# Tuning a minibinder against a Cryobacterium acyltransferase

The target is an acyltransferase from an unclassified Cryobacterium, or possibly one domain of it.

Target sequence: MGIAVDRDGTLNIGEHVFLNQGVSIAARTTITIGDHTKIADLVTIQDTNYHRVSPDEPVVSAPITIGRNVWLGRLSIISPGVTIGDNAVVAAGSIVTKDVMPNTVVAGTPAKFLRSFTTPPGWVRD

Starting minibinder: SNNMDITEEELDKAMKSKKEAKELAKSYAKRLKEAGMKLNRNLLKSIMEFFPRKYPKYQNEESKKKMKELKELIADELGLPQ

Modelled complex:
Amino acid sequence: MGIAVDRDGTLNIGEHVFLNQGVSIAARTTITIGDHTKIADLVTIQDTNYHRVSPDEPVVSAPITIGRNVWLGRLSIISPGVTIGDNAVVAAGSIVTKDVMPNTVVAGTPAKFLRSFTTPPGWVRD
Amino acid sequence: SNNMDITEEELDKAMKSKKEAKELAKSYAKRLKEAGMKLNRNLLKSIMEFFPRKYPKYQNEESKKKMKELKELIADELGLPQ
Repeated sequence: MGIAVDRDGTLNIGEHVFLNQGVSIAARTTITIGDHTKIADLVTIQDTNYHRVSPDEPVVSAPITIGRNVWLGRLSIISPGVTIGDNAVVAAGSIVTKDVMPNTVVAGTPAKFLRSFTTPPGWVRD
Repeated sequence: SNNMDITEEELDKAMKSKKEAKELAKSYAKRLKEAGMKLNRNLLKSIMEFFPRKYPKYQNEESKKKMKELKELIADELGLPQ
């Protein structure tokens, strides 16, 4: 597991968050992970691209907010500026470049909406 | 654009005017239905709590009150039971 928090970066991890092997978190701005979120093997959460695409473009850095009771599948990548709603599921191997609404499943490279689901109040994924 | 999203511009208008809030509630309820979401009040609550996380300027108490009112307008448009 690799965690890199830049001098001006902040990483907020809630209660009962599970971080599996090989998870990589890089915070140059702010990364927040809500309670009960499960982060599977080799997930990358990075709020900065570190390098610009060209001399005429800025380095993209923007905060990442991951809600409560989220499931980030194995080998998924969370890009700068993404907000992930409560109870969302990011399928294994997905590259998330846009916000994910609560109680939805997203998948693919780039990740797209697959379906929604409901949960009882206060439900915690086993 | 994502049918389940509400833009900052849409929220700004809805926060300033009851007419705009009702208009947004109608259009957003339609977007949620078109997206195929299975909706109940608990899910709608989670959806409405998402936007202040995305747009921190709505985290003050006045905005929270107006967001709750907007949520109720959307629930009415969706026909959700109490």

All structures and outcomes here are in silico predictions, based on how a model rates the interface rather than on measurement.

## The patch around target M101 and P102

The first mutant, M4→L in the binder's N-terminal loop, underperforms the starting design in silico. Leucine lies against target M101 and F113 just as methionine does, so the contacts offer no clear explanation. The longer, more flexible methionine may simply fit better. The start remains the parent sequence, which changes only when a mutant outperforms it.

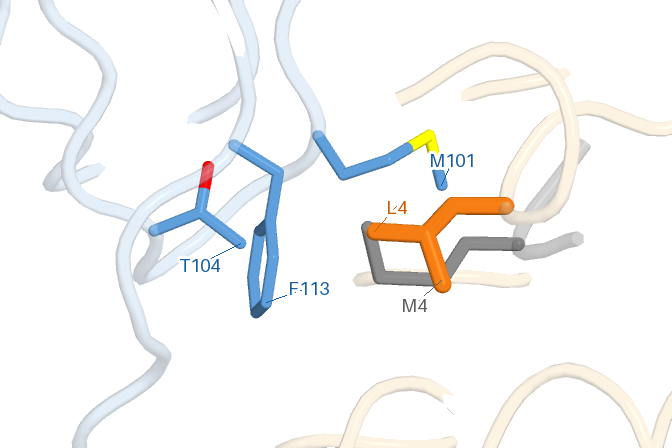
M4→L beside target M101, T104 and F113, with the old side chain in gray, the new one in orange and target residues in blue. These views use one predicted model apiece and draw its polar contacts as dashes; the text follows the consensus of the predictions, so the two can differ.

With F50→E, in the binder's third helix, predicted binding is far weaker. The phenylalanine ring covers target T83, G85, D99, M101 and P102, whereas the mutant cannot be reliably placed on the target. Glutamate probably fails to replace that broad nonpolar contact, and it would bring a negative charge near target D99.

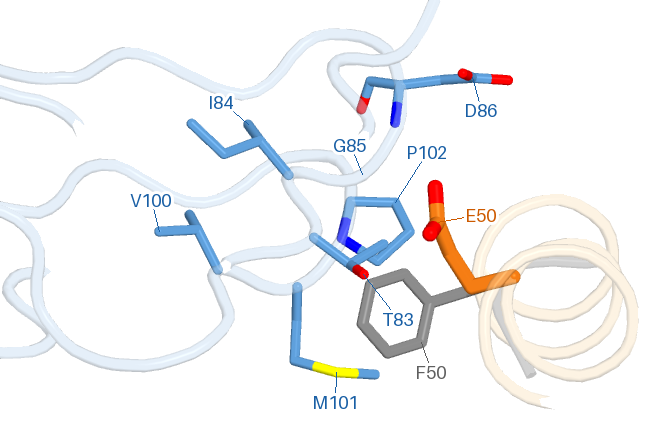
F50→E laid onto the parent's pose, with target T83, G85, D86, M101 and P102.

One helical turn away, I47→G is computed to be highly unfavorable. Isoleucine rests on target M101 and P102, and with glycine no convincing bound arrangement emerges. Losing the side chain likely leaves a gap, and glycine may also loosen the helix.

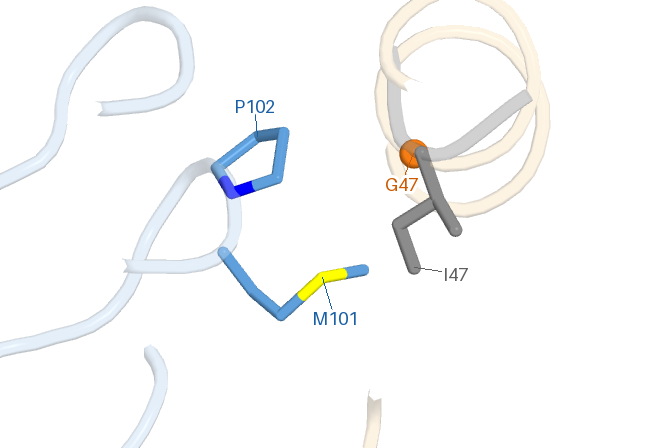
I47→G next to target M101 and P102.

## Target N103 and the loop from F117 to P121

The modelled interaction gets weaker with N42→H, also in the third helix. Histidine keeps asparagine's contact with target P121 but loses its hydrogen bond to the backbone of target T119. The ring seems unable to put a polar group where the small amide does.

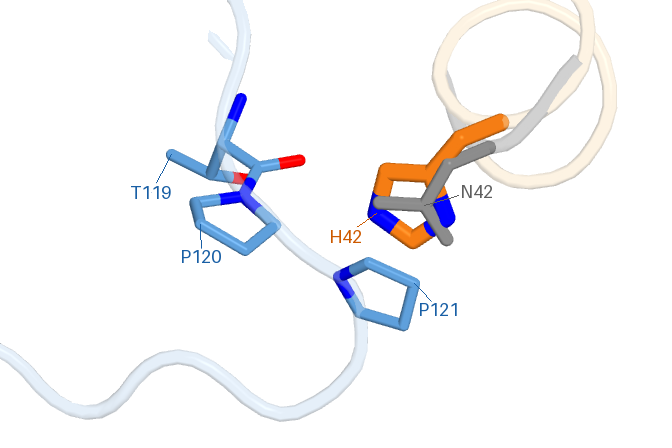
N42→H with target T119, P120 and P121.

Next door, L43→N outperforms the parent sequence in silico by a wide margin. Leucine only leans on target N103. Asparagine keeps that contact, touches target T118, and hydrogen bonds to target N103 and the backbone of F117, which suggests this spot has polar groups that leucine cannot satisfy. A nearby binder loop also gains contacts: its M37, K38 and N40 meet target T104, F117 and T118, respectively. This mutant becomes the parent sequence.

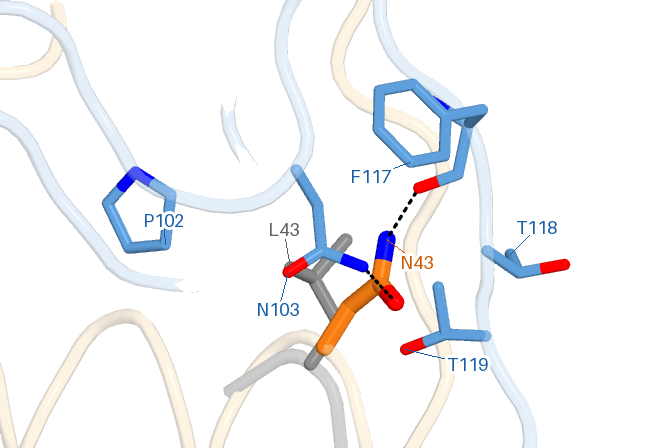
L43→N among target N103, F117, T118 and T119.

## The charged edge at target D86

Predicted binding is stronger with E49→D/R53→K, which shortens both side chains while keeping their charges. Binder K53 retains arginine's salt bridge to target D86 and adds a contact with target T65. Binder D49 still sits near the like-charged D86, and the contacts of binder N40 with target T118 and binder I47 with target M101 fade. The T65 contact may help, but neither swap is tested alone. Both are carried forward.

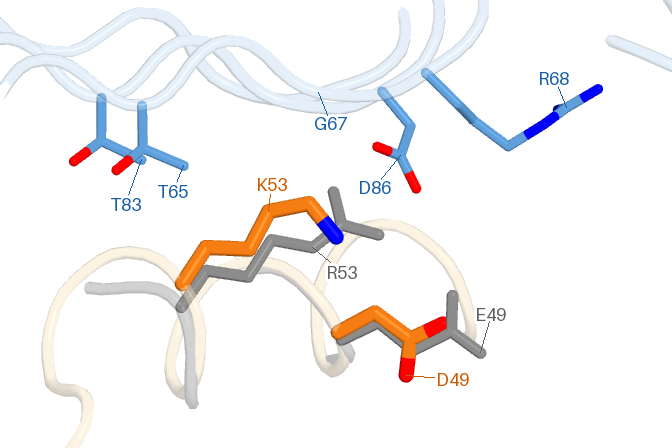
E49→D/R53→K near target T65, T83 and D86.

## Around target P102 and N103, and outside the interface

N40→T/N43→S is computed to be unfavorable. In the binder loop, threonine sits more firmly on target T118 than asparagine does. Serine at binder position 43, however, only grazes target N103 and T118, and the hydrogen bonds to N103 and F117 disappear. Serine is plausibly too short, though the swaps' effects cannot be separated.

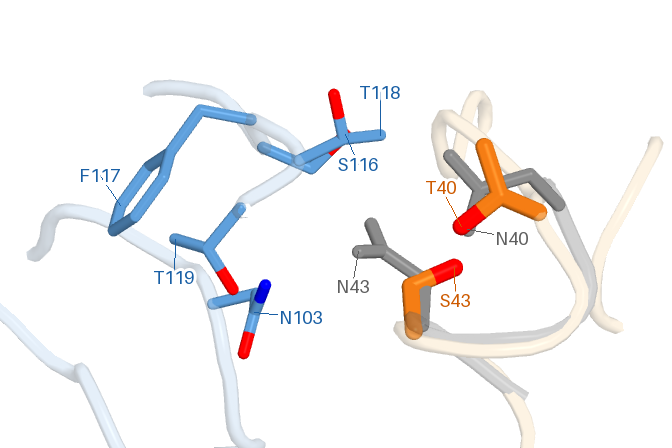
N40→T/N43→S with target N103, F117 and T118.

After S46→E, in the third helix, the modelled interaction gets much weaker. Serine tucks against target P102, while glutamate merely brushes target N87, P102 and N103. Binder N43 also loses its bond to the target F117 backbone, and binder K53 leaves target T65. A long, charged side chain in this spot may nudge the helix out of place.

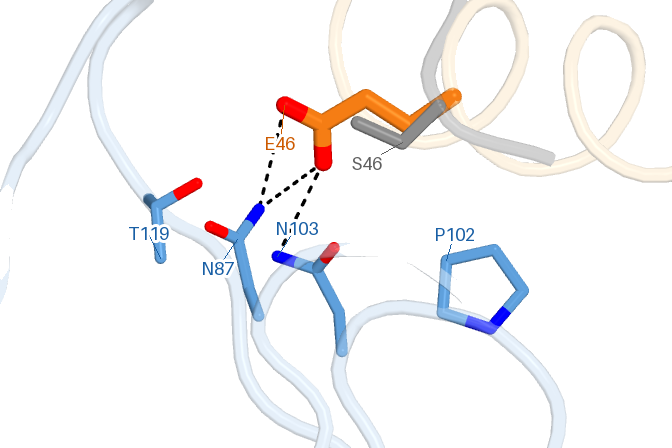
S46→E beside target N87, P102 and N103.

K68→D leaves predicted binding essentially unchanged. This position in the binder's fourth helix makes no lasting target contact with either residue, which probably explains why reversing its charge matters so little. The parent sequence keeps lysine.

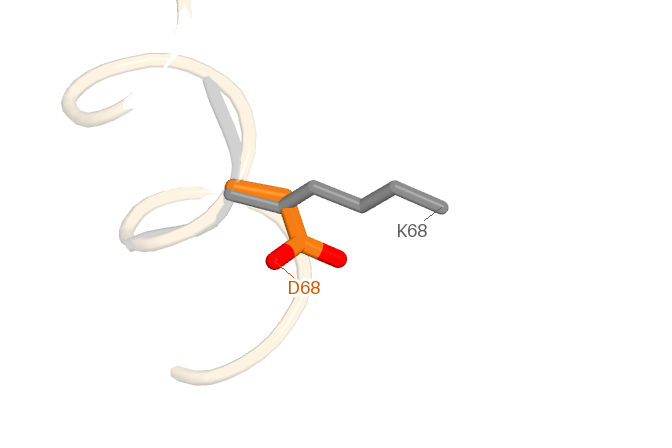
K68→D, with no target residue close enough to be drawn.

## The flanks: target S116 to P121, and D86 and D99

The N42→R mutant underperforms sharply in silico. Arginine still reaches target P121, but asparagine's hydrogen bonds to the backbone and side chain of target T119 are gone, as is the contact between binder K53 and target T65. As with histidine, touching the proline appears not to be enough.

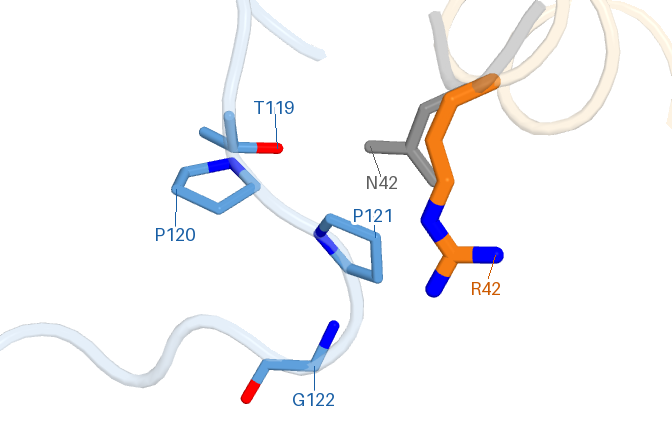
N42→R along target T119, P120, P121 and G122.

For Y28→L/K53→R, predicted binding is weaker. Binder Y28, in the second helix, only skims target M101, and leucine finds no regular partner. Arginine at binder position 53 moves onto target T83, giving up both T65 and the salt bridge to D86, while binder F50 loses touch with target D99. The broken salt bridge is a plausible cause, but removing the tyrosine could also contribute.

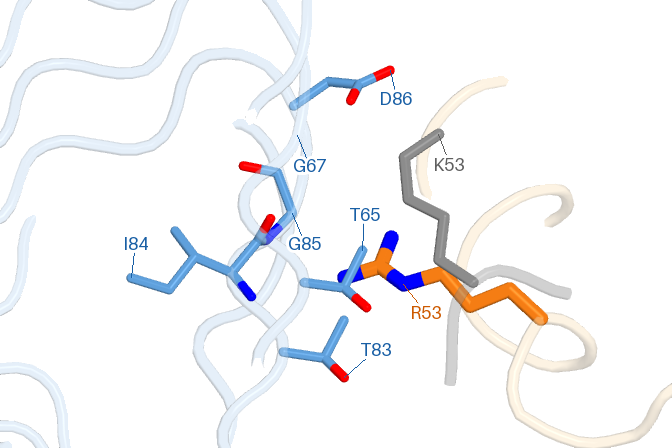
K53→R with target T65, T83 and D86.

K38→Y/K54→Y is computed to be strongly unfavorable. In the parent sequence, K38 lies along target S116, F117 and T118, with a backbone hydrogen bond to S116. On the third helix, K54 rests against target T83 and forms a salt bridge with target D99. The mutant has no trustworthy placement, so ring bulk and lost charge are only candidate explanations.

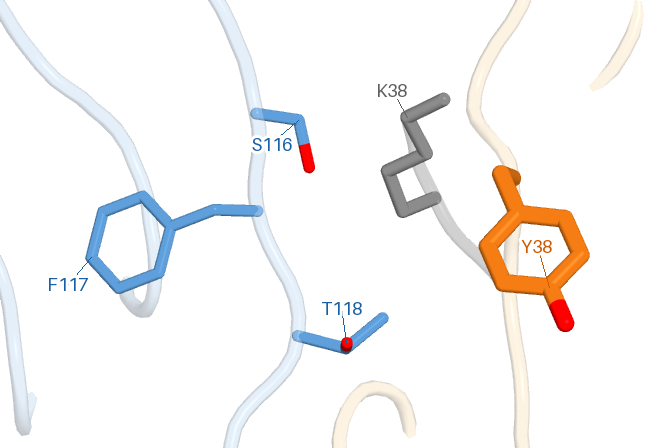
K38→Y laid onto the parent's pose, beside target S116, F117 and T118.

The modelled interaction gets far weaker with N40→T/K54→R. Threonine again settles on target T118. Arginine preserves the salt bridge to target D99 but loses lysine's close fit against T83 and D99, and binder K38 and K53 lose their packing against target S116 and T65, respectively. Charge alone may not suffice at binder position 54, although N40→T could share the blame.

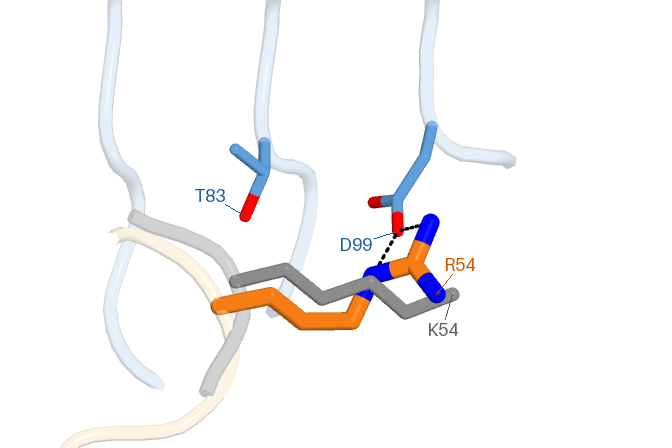
K54→R next to target T83 and D99.

N60→Q performs about like the parent sequence in silico and is not kept. Neither amide consistently reaches the target from this binder loop. Binder N43 picks up a hydrogen bond to the target T119 backbone, with no evident benefit.

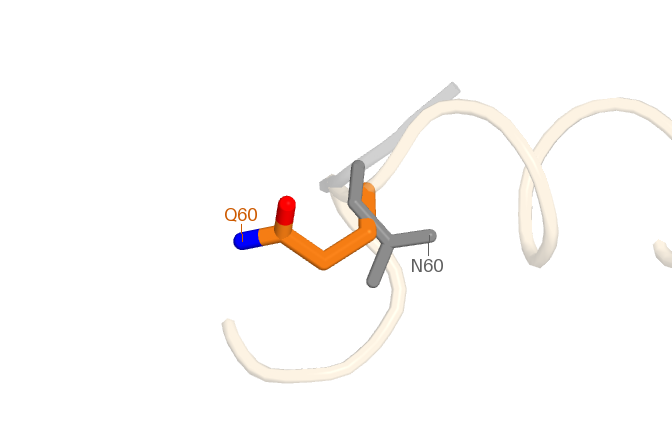
N60→Q, with no target residue near enough to appear.

Predicted binding is much weaker with N42→F. The ring touches target P121 but cannot make asparagine's hydrogen bonds to target T119. Histidine, arginine and phenylalanine are all larger than asparagine and all lose the link to T119, so this position likely depends on a compact, well-aimed polar group.

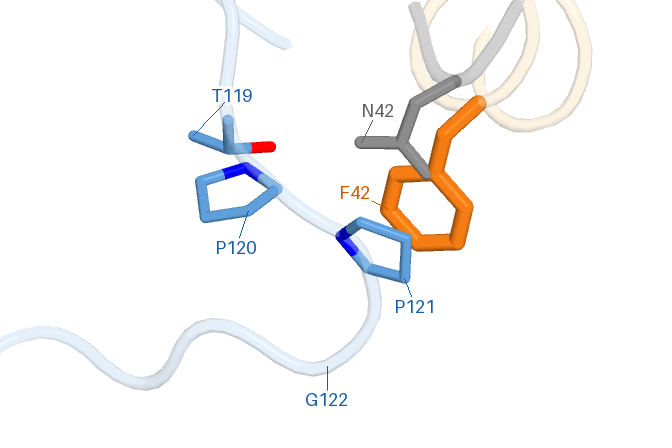
N42→F beside target T119, P120 and P121.

The K38→R/K53→R mutant underperforms in silico. Binder R38 keeps the backbone hydrogen bond to target S116 and still lies along S116 and F117, but it loses T118. Binder R53 holds the salt bridge to target D86 but loses T65. With the charges unchanged, lysine's slimmer tip may be the better fit at one or both sites.

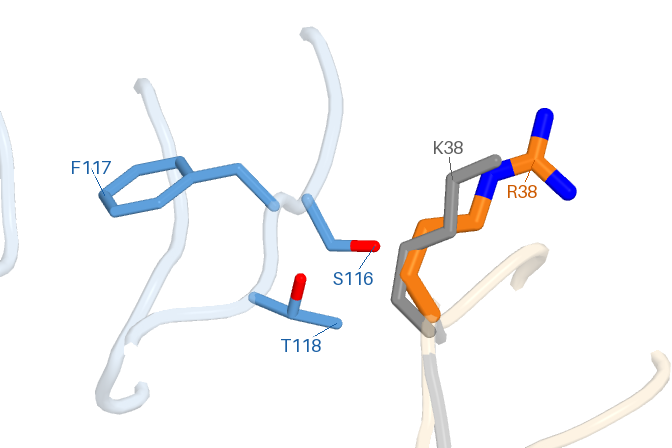
K38→R along target S116, F117 and T118.

## The binder's N-terminal loop and target M101

D5→T is computed to be favorable. Aspartate has no stable target contact, whereas threonine settles against target M101, and binder K54 gains a hydrogen bond to the backbone of target G81. Threonine's methyl group probably suits the nonpolar methionine. The swap also removes a negative charge that drifts near target D99 in the M4→L and N42→R mutants. It is carried forward.

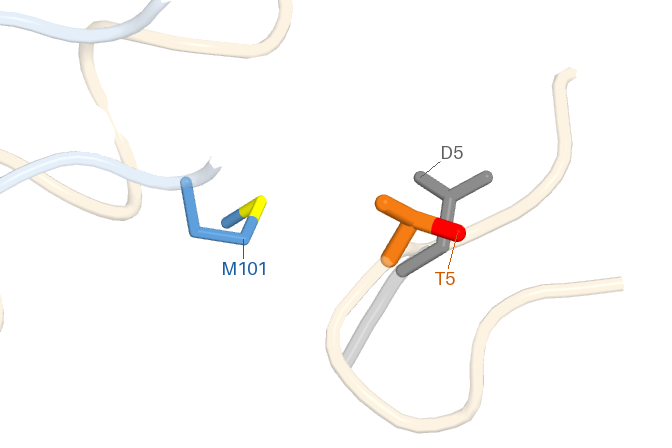
D5→T beside target M101.

## The whole interface

The best design combines D5→T/L43→N/E49→D/R53→K. It far outperforms the start in silico, and its interface is predicted with confidence.

Final sequence: SNNMTITEEELDKAMKSKKEAKELAKSYAKRLKEAGMKLNRNNLKSIMDFFPKKYPKYQNEESKKKMKELKELIADELGLPQ

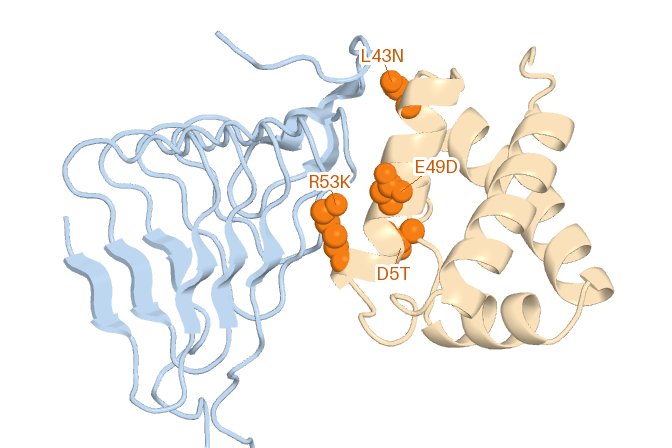
The final complex, with the target in pale blue, the binder in pale orange and side chains that differ from the start as orange spheres.

The predictions favor nonpolar cover for target M101 and P102. That means an aromatic F50 on the binder, isoleucine rather than glycine at 47, a small serine at 46, and M4 and T5 from the N-terminal loop. Beside this patch they favor compact hydrogen-bonding amides, with binder N42 facing target T119 and binder N43 facing target N103 and the F117 backbone.

On the flanks, the favored binder has lysines at 38, 53 and 54, meeting target S116, D86 and D99, respectively. Mutants with arginine or tyrosine there fare worse, though that evidence comes only from paired swaps. The clearest things to avoid, as modelled, are glutamate at binder positions 46 or 50, glycine at 47, leucine at 43, and any bulky residue at 42 that gives up the hydrogen bond to target T119.